# Side-chain swaps in an antibody Fv designed against an ArsR family regulator

The target is an ArsR family transcriptional regulator from Halobacteria, and the sequence used here may be only one domain of it. The site spans a helical face, a neighbouring stretch of strands rich in charged residues, and nearby loops. The binder is an antibody Fv. All structures and changes in binding described here are predicted by computation, and none is confirmed by measurement.

Target sequence: MSVTRRDVLEELERQSDASTGKRTSVESLADALAADERTVREQLDGLESCALADIDANGRVRITVTGEELLALDLDEMIVVDAEVTDRG

Starting design: VH: EVQLVESGGGLIQPGGSLRLSCAASGLTISSYVMSWVRQAPGKGLEWVSVIYILGTTHYADSVKGRFTISRDNSKNTLYLQMNSLRAEDTAVYYCARGDHRLESWGQGTLVTVSS VL: DIQMTQSPSSLSASVGDRVTITCQASQDIDSDLNWYQQKPGKAPKLLIYDATALQTGVPSRFSGSGSGTDFTFTISSLQPEDIATYYCQQSFNIPWTFGQGTRLEIK

Here is the predicted structure of the unmutated complex.
């Protein structure tokens, strides 16, 4: 089945850090998820719109602190990633 | 339009306490990462504290253990409780939206800590 | 903590001049640098993030460049309303530290 937004967020947490400059790429995420880069890019755009991922001017990505907070909670309470817990900008 | 209005500043003696408020309109405080940043008179900017959407907080080492960031979502207001104040805490205190990138700022409130 | 050093501390320039301010980080911060403008008596305003990206609504005469430890902020043609103090700020690691500021005046 297709890679979910949560699957991408979890892998992003494994490959990046909200508190330091450690970042990753679409390519690295897709490789780890055994997924198509286009699909991963679409999910990352969704995560960014919800303030759960930060995509820099060079296209590299990292998880945000809000993304880490969301993953630390029981996800039964958070079934919609773009709910009111997002930072819109 | 987004407006952030700080209040609660004033003159206080070392060791005293103050509570700063940041009332928001045009944005819902609970939906955004919010920070306090301060600026000593004639000096540069210093990030002080942040509260994240789901409640995680961080503090600059210079204020850790003395200051507490919080919010009251029913009043759409961000707070900074400042205890054990020192002369070096004298500054204009701004609230702002964001953490590493500070996008919307209030006008600031002056805290003067002096004997 | 990452130290940010701006140069110069102050400068004067004429309307229409090209103005350049530099910022140096005490360690490699990749492109994680922001620039803020603070007019007298006002709060700072974000102009540039990620070293080069213009914040929405910021005039195109403002630009940023650099990566690693050395960064440059440029005003291509100085306008009277650009009188301000300018700050760089690293966005690489908490705590997010600022440069000491550069005060810009019009001759």

Binder residues carry the prefix VH or VL, and residues without a prefix belong to the target. Numbering is sequential along each chain and follows no antibody scheme.

In the starting model, CDR-H2 lies on the helix, with VH Y52 against V65, VH L54 against E69 and L70, and several hydrogen bonds to E69. VH Y32 rests on D87 near the C-terminus. VL D30 and VL D32 form salt bridges with R60 and R23, respectively, VL D50 lies against A57, and CDR-L3 meets the loop at T20 and G21. Each round alters the best design so far, called the baseline, and is compared with it.

## 1. VH H100I

The expected effect of VH H100I on affinity is essentially none. This CDR-H3 histidine only grazes the strand residues D54 and R62, and isoleucine does the same. A hydrogen bond appears elsewhere, between VL S31 and N58, without a clear benefit. Neither side chain seems engaged enough for the difference in polarity to matter, and the starting design remains the baseline.

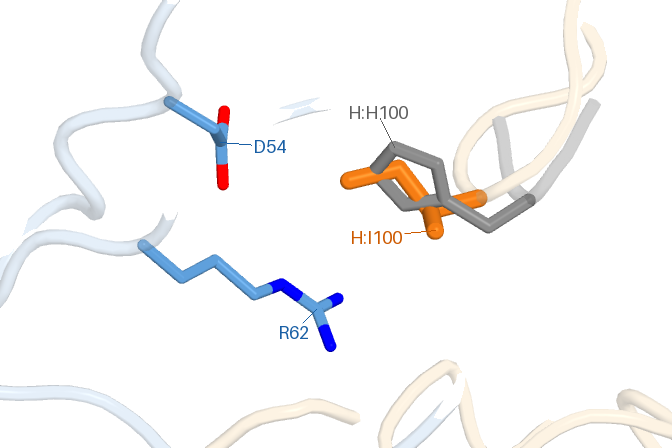
VH H100I beside D54 and R62, with the old side chain in gray, the new one in orange and target residues in blue. Dashes in these pictures mark polar contacts in a single prediction; the text goes by what most predictions agree on, which may be fewer bonds.

## 2. VL S31I

For VL S31I, the prediction is that binding goes up. The serine, in CDR-L1, hardly reaches N58, whereas isoleucine packs against both D56 and N58, where a strand gives way to a loop. Even polar residues offer carbon atoms to pack against, and the larger aliphatic side chain probably takes advantage of them. The gain comes although VL F92 and VL N93 lose their contacts with G21. VL I31 enters the baseline.

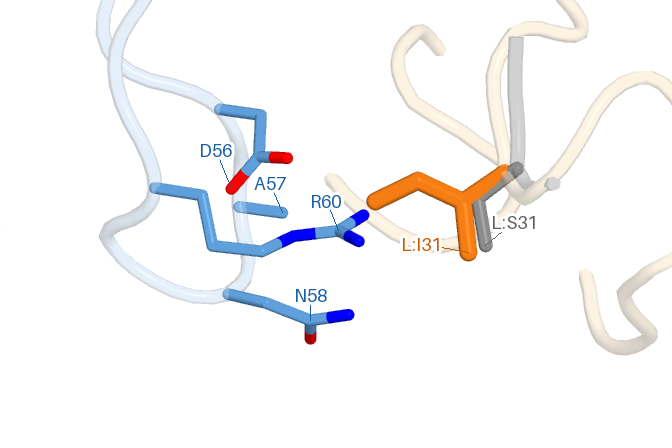
VL S31I with D56, A57, N58 and R60.

## 3. VL I31W

Once VL I31W is made, the binder is predicted to grip the target more loosely than the baseline does. Tryptophan keeps the contact with N58 but exchanges D56 for R60, and the pose shifts. New contacts form, including a salt bridge from VL D32 to R60 and a hydrogen bond from the VL S91 backbone to R62, yet they do not compensate. The broad, rigid indole may be too large for the space that isoleucine fills. Isoleucine stays.

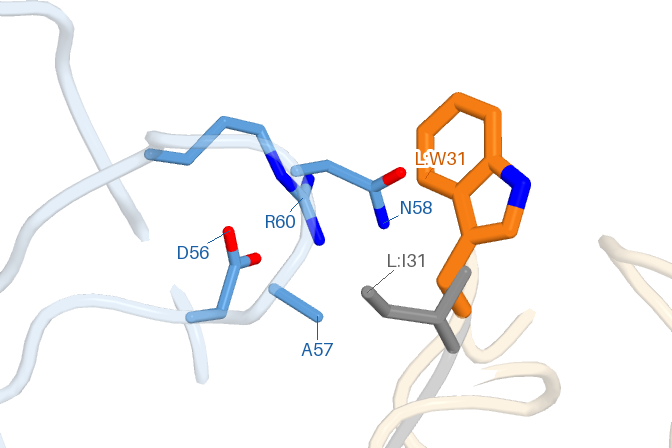
VL I31W with D56, A57, N58 and R60.

## 4. VH I53L/VL N93L

VH I53L/VL N93L appears to leave predicted binding about where it is. In CDR-H2, leucine packs on the helix residue T66 as isoleucine does, and in CDR-L3, leucine takes over the asparagine's contact with T20. Both positions keep their partners, which suggests some tolerance, although the paired swaps could hide opposing effects. Neither is kept.

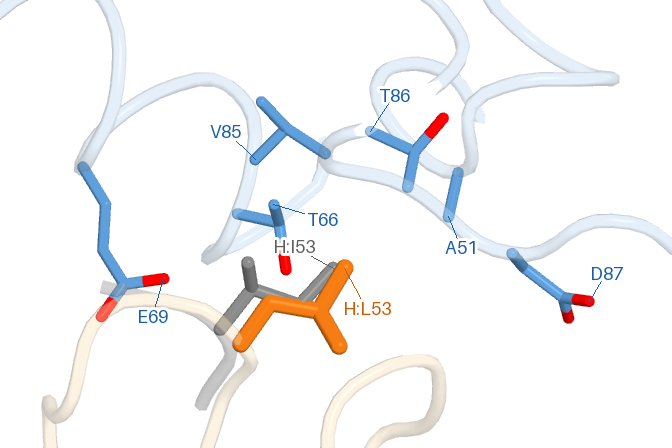
VH I53L with A51, T66, E69 and the stretch from V85 to D87.

## 5. VL F92Y

The variant VL F92Y is computed to be neutral for binding. In this baseline, the CDR-L3 phenylalanine only brushes S19, T20, G21 and R62, and tyrosine brushes the last three. The added hydroxyl finds no steady partner, which may be why it makes so little difference. The baseline is unchanged.

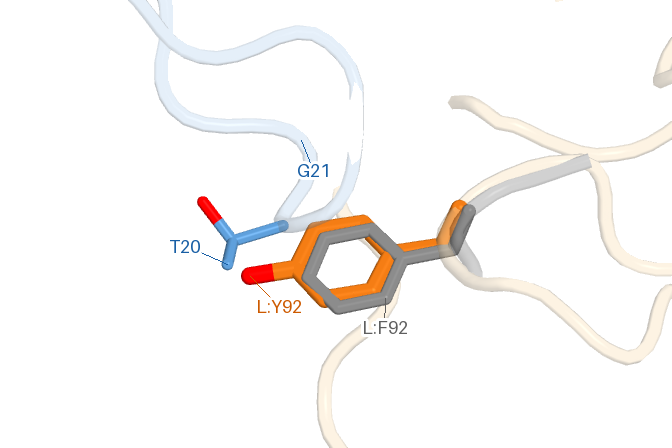
VL F92Y beside T20 and G21.

## 6. VH T56K/VL D30S

The predicted effect of VH T56K/VL D30S on affinity is beneficial. In CDR-H2, VH T56 packs on V65 and E69 and hydrogen-bonds to E69 through both backbone and side chain. Lysine retains the backbone bond and the packing on E69. In CDR-L1, serine gives up the aspartate's salt bridge with R60 and makes no steady contact. Elsewhere, the VL S91 backbone bonds to R62, and VL F92 regains its packing and backbone bond with G21.

Both swaps make the binder more positive, which could suit this acidic target, although no salt bridge to the lysine is seen. The credit cannot be divided between them, and both are carried forward.

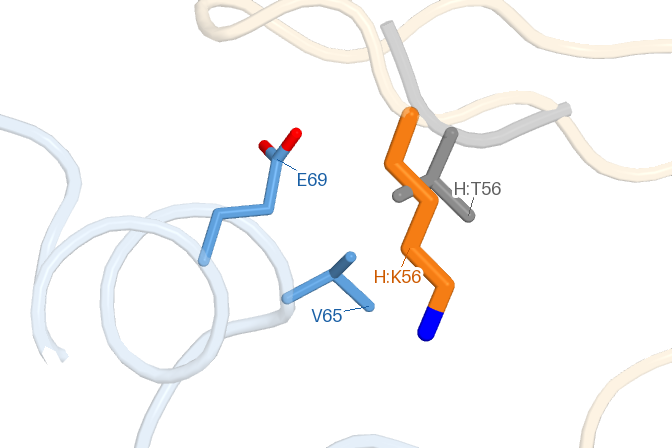
VH T56K with V65 and E69.

## 7. VH H100I

When VH H100I is tried on the updated baseline, predicted binding is flat. Isoleucine now packs on D54, where histidine only skims D54 and R62, and the neighbouring VH R101 gains a salt bridge to D54. Placing a nonpolar group against a carboxylate may cost as much as these contacts return. Histidine is retained.

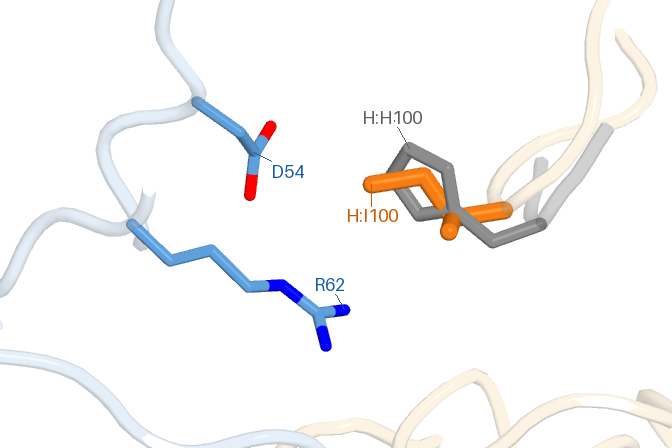
VH H100I beside D54 and R62.

## 8. VH Y32N/VL A53V/VL I94L

With VH Y32N/VL A53V/VL I94L in place, the binder is expected to hold the target more tightly than the baseline does. In CDR-H1, the tyrosine packs on V85 and T86 and bonds to the V85 backbone, while asparagine merely grazes G89. In CDR-L2, valine just reaches A57, where alanine has no steady contact. In CDR-L3, leucine stays near S19 but loses the isoleucine's backbone bond to it.

These local changes hardly explain an improvement. The likelier source lies on the strands, where VH H100 now packs on D54 and hydrogen-bonds to R62, and VL D32 gains a salt bridge with R62. Releasing peripheral contacts may let the Fv settle there, but no single swap can be credited. All three join the baseline.

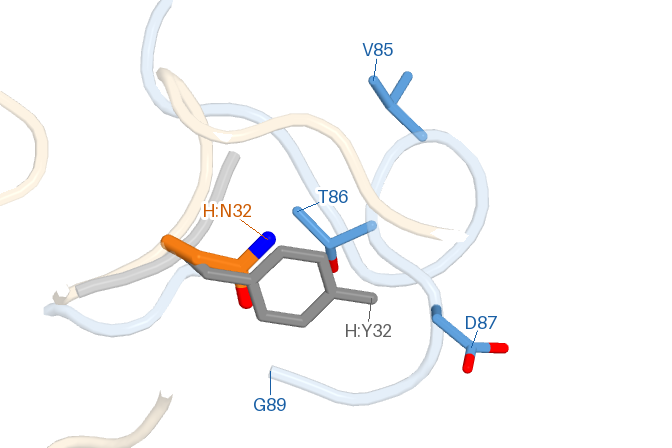
VH Y32N with V85, T86, D87 and G89.

## 9. VH N32T/VL D50M

VH N32T/VL D50M appears to impair predicted binding severely. The variant yields no reliable model of the complex, so its contacts cannot be described. In the baseline, VH N32 scarcely meets G89, whereas VL D50, in CDR-L2, packs on D56 and A57 and accepts a hydrogen bond from the A57 backbone. Methionine is a poor substitute for a carboxylate in that role, which makes it the more plausible cause, though the swaps are not tested apart. Both are discarded.

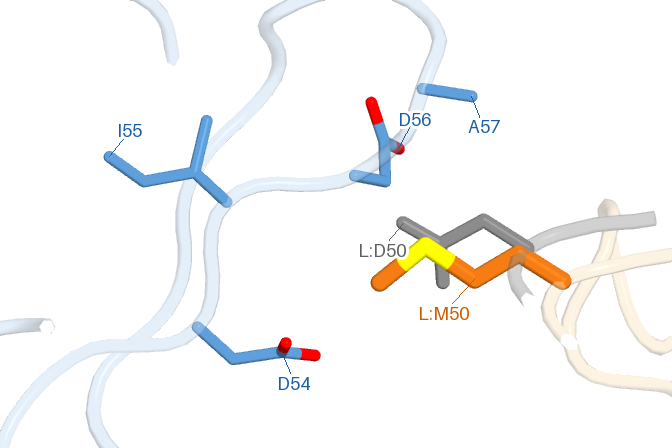
VL D50M with D54, I55, D56 and A57.

## 10. VL I31K

VL I31K is computed to be strongly destabilizing for binding. Isoleucine packs across D56, A57 and N58, while lysine keeps only a glancing contact with N58. The pose shifts, and VL D50 loses both its packing and its hydrogen bond with A57. A positive charge might seem suited to D56, but no salt bridge forms. Together with serine and tryptophan, this suggests that the position needs a compact nonpolar side chain, and isoleucine remains.

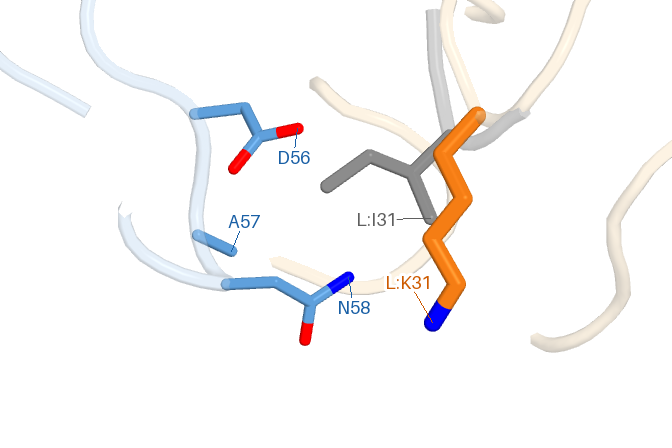
VL I31K with D56, A57 and N58.

## 11. VL F92Y

Repeated on the present baseline, VL F92Y has no appreciable expected effect on affinity. Phenylalanine by now packs on T20 and G21 and makes backbone hydrogen bonds to G21 and R62. Tyrosine preserves all of this and adds a bond to the T20 backbone. An exposed hydrogen bond often just replaces one to water, which may explain the lack of gain. The swap is not adopted.

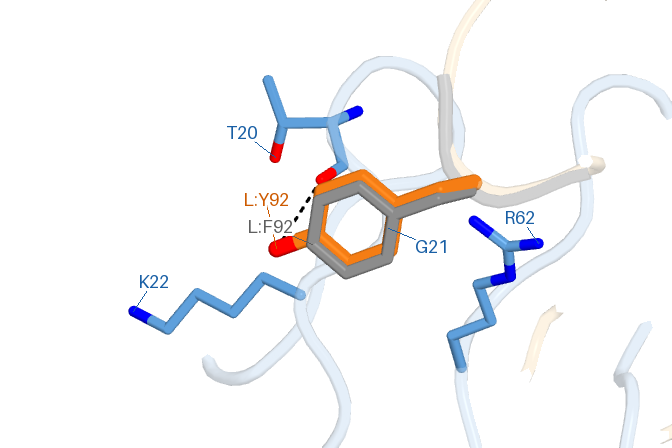
VL F92Y with T20, G21, K22 and R62.

## 12. VH L54I

For VH L54I, predicted binding is sharply down. The CDR-H2 leucine packs on T66, E69, L70 and L75, and its backbone bonds to E69. Isoleucine keeps the first three packing partners and reaches L73 in place of L75, but the backbone bond disappears. A new bond between VH H100 and D54 does not make up for it. The two side chains are isomers, so shape is the probable cause: branching next to the backbone may stop the loop from seating properly on the helix. Leucine is kept.

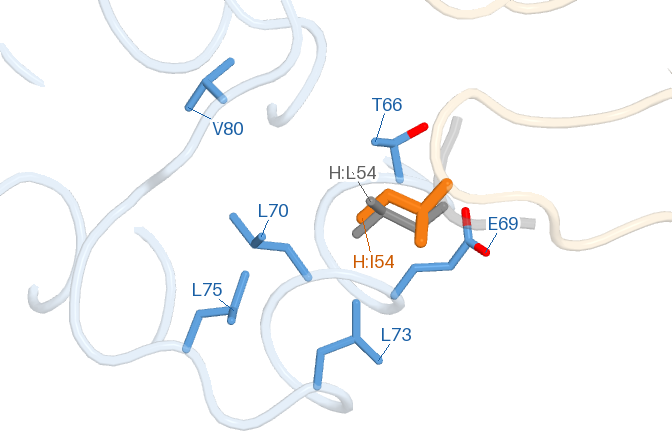
VH L54I with T66, E69, L70, L73, L75 and V80.

## 13. VH G55I

After VH G55I, the modelled grip on the target is looser than that of the baseline. Isoleucine preserves the glycine's backbone bond to E69 and adds no packing, while VH H100 gains a bond to D54. The contacts do not account for the loss. Glycine can adopt backbone angles that strain a β-branched residue, and this part of CDR-H2 may need that freedom. The baseline keeps its glycine.

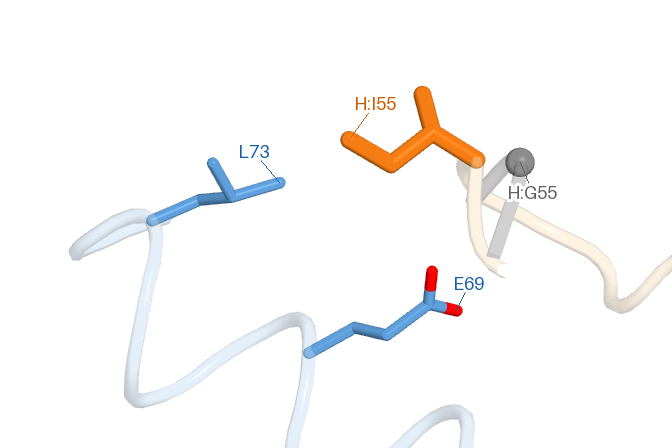
VH G55I beside E69 and L73.

## 14. VH H100E

VH H100E appears, in the prediction, to weaken binding greatly. Histidine packs on D54 and R62 and hydrogen-bonds to the latter. Glutamate forms a salt bridge with R62, but also brings its negative charge close to D54. The pose shifts, VL L94 gains a backbone bond to S19, and VL D32 loses its own salt bridge with R62. Since uncharged isoleucine is tolerated on earlier baselines, the likely problem is the charge, which repels D54 and competes for the arginine. Histidine stays.

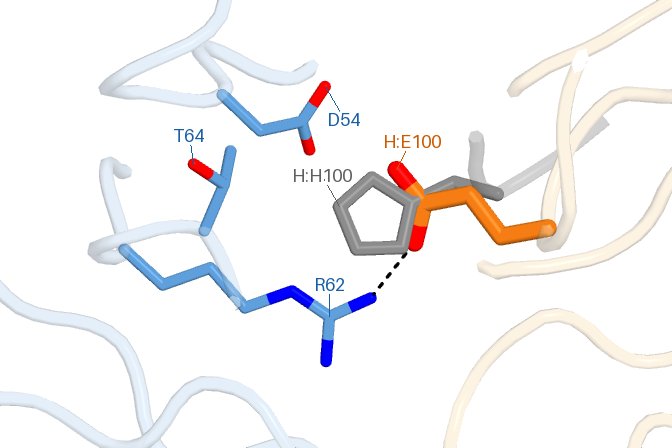
VH H100E with D54, R62 and T64.

## 15. VL F92V

The variant VL F92V is computed to be stabilizing for binding. Valine keeps the backbone bond to R62 but gives up the phenylalanine's packing on T20 and G21 and its backbone bond to G21. VL N93 also loses hold of that loop, and VH H100 loses its hydrogen bond to R62. With only losses among the contacts, the improvement is unexplained. A smaller side chain may relieve crowding that both aromatic residues impose. Valine is carried forward.

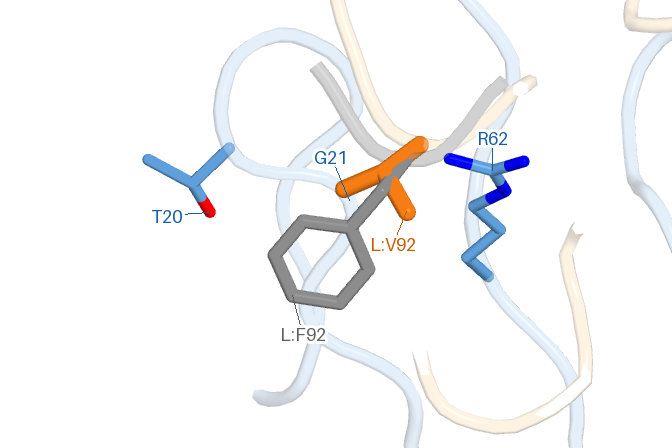
VL F92V with T20, G21 and R62.

## The resulting design

The round 15 variant is the best overall, carrying VH Y32N/T56K and VL D30S/S31I/A53V/F92V/I94L. It is predicted to bind far better than the starting design, and its interface is modelled with confidence.

Final design: VH: EVQLVESGGGLIQPGGSLRLSCAASGLTISSNVMSWVRQAPGKGLEWVSVIYILGKTHYADSVKGRFTISRDNSKNTLYLQMNSLRAEDTAVYYCARGDHRLESWGQGTLVTVSS VL: DIQMTQSPSSLSASVGDRVTITCQASQDISIDLNWYQQKPGKAPKLLIYDATVLQTGVPSRFSGSGSGTDFTFTISSLQPEDIATYYCQQSVNLPWTFGQGTRLEIK

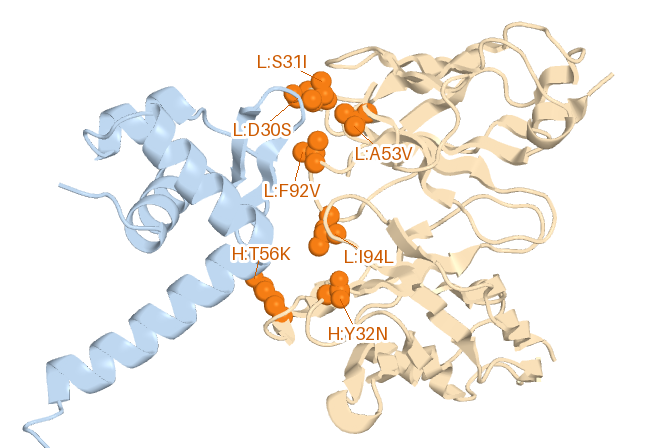
The whole final complex, with the target in pale blue, the binder in pale orange and the side chains that differ from the start as orange spheres.

## What the predictions favor against this target

On the helix, the predictions favor the CDR-H2 arrangement of VH Y52 on V65, VH I53 on T66, and VH L54 across T66, E69 and L70. They prefer leucine to isoleucine at VH 54 and glycine to isoleucine at VH 55. VH K56 holds E69 through packing and a backbone bond, although its benefit is seen only together with VL D30S.

On the strands and the adjoining loop, they favor a medium-sized aliphatic side chain at VL 31, lying across D56, A57 and N58; serine, tryptophan and lysine all fare less well. VL D50, which bonds to the A57 backbone, seems worth preserving, though its one replacement is part of a pair. VL D32 pairs with R23 and R62 despite lying near D56, and the backbones of VL S91 and VL V92 also bind R62. VH 100 accepts histidine or isoleucine beside D54 and R62, but an acidic residue should be avoided there.

At VL 92, valine is favored over an aromatic ring. Contacts with T20, G21, R60 and the C-terminal tail appear dispensable, since designs improve while giving them up. In these models, close fit on the helix and strands seems to matter more than added bulk or an extra polar bond.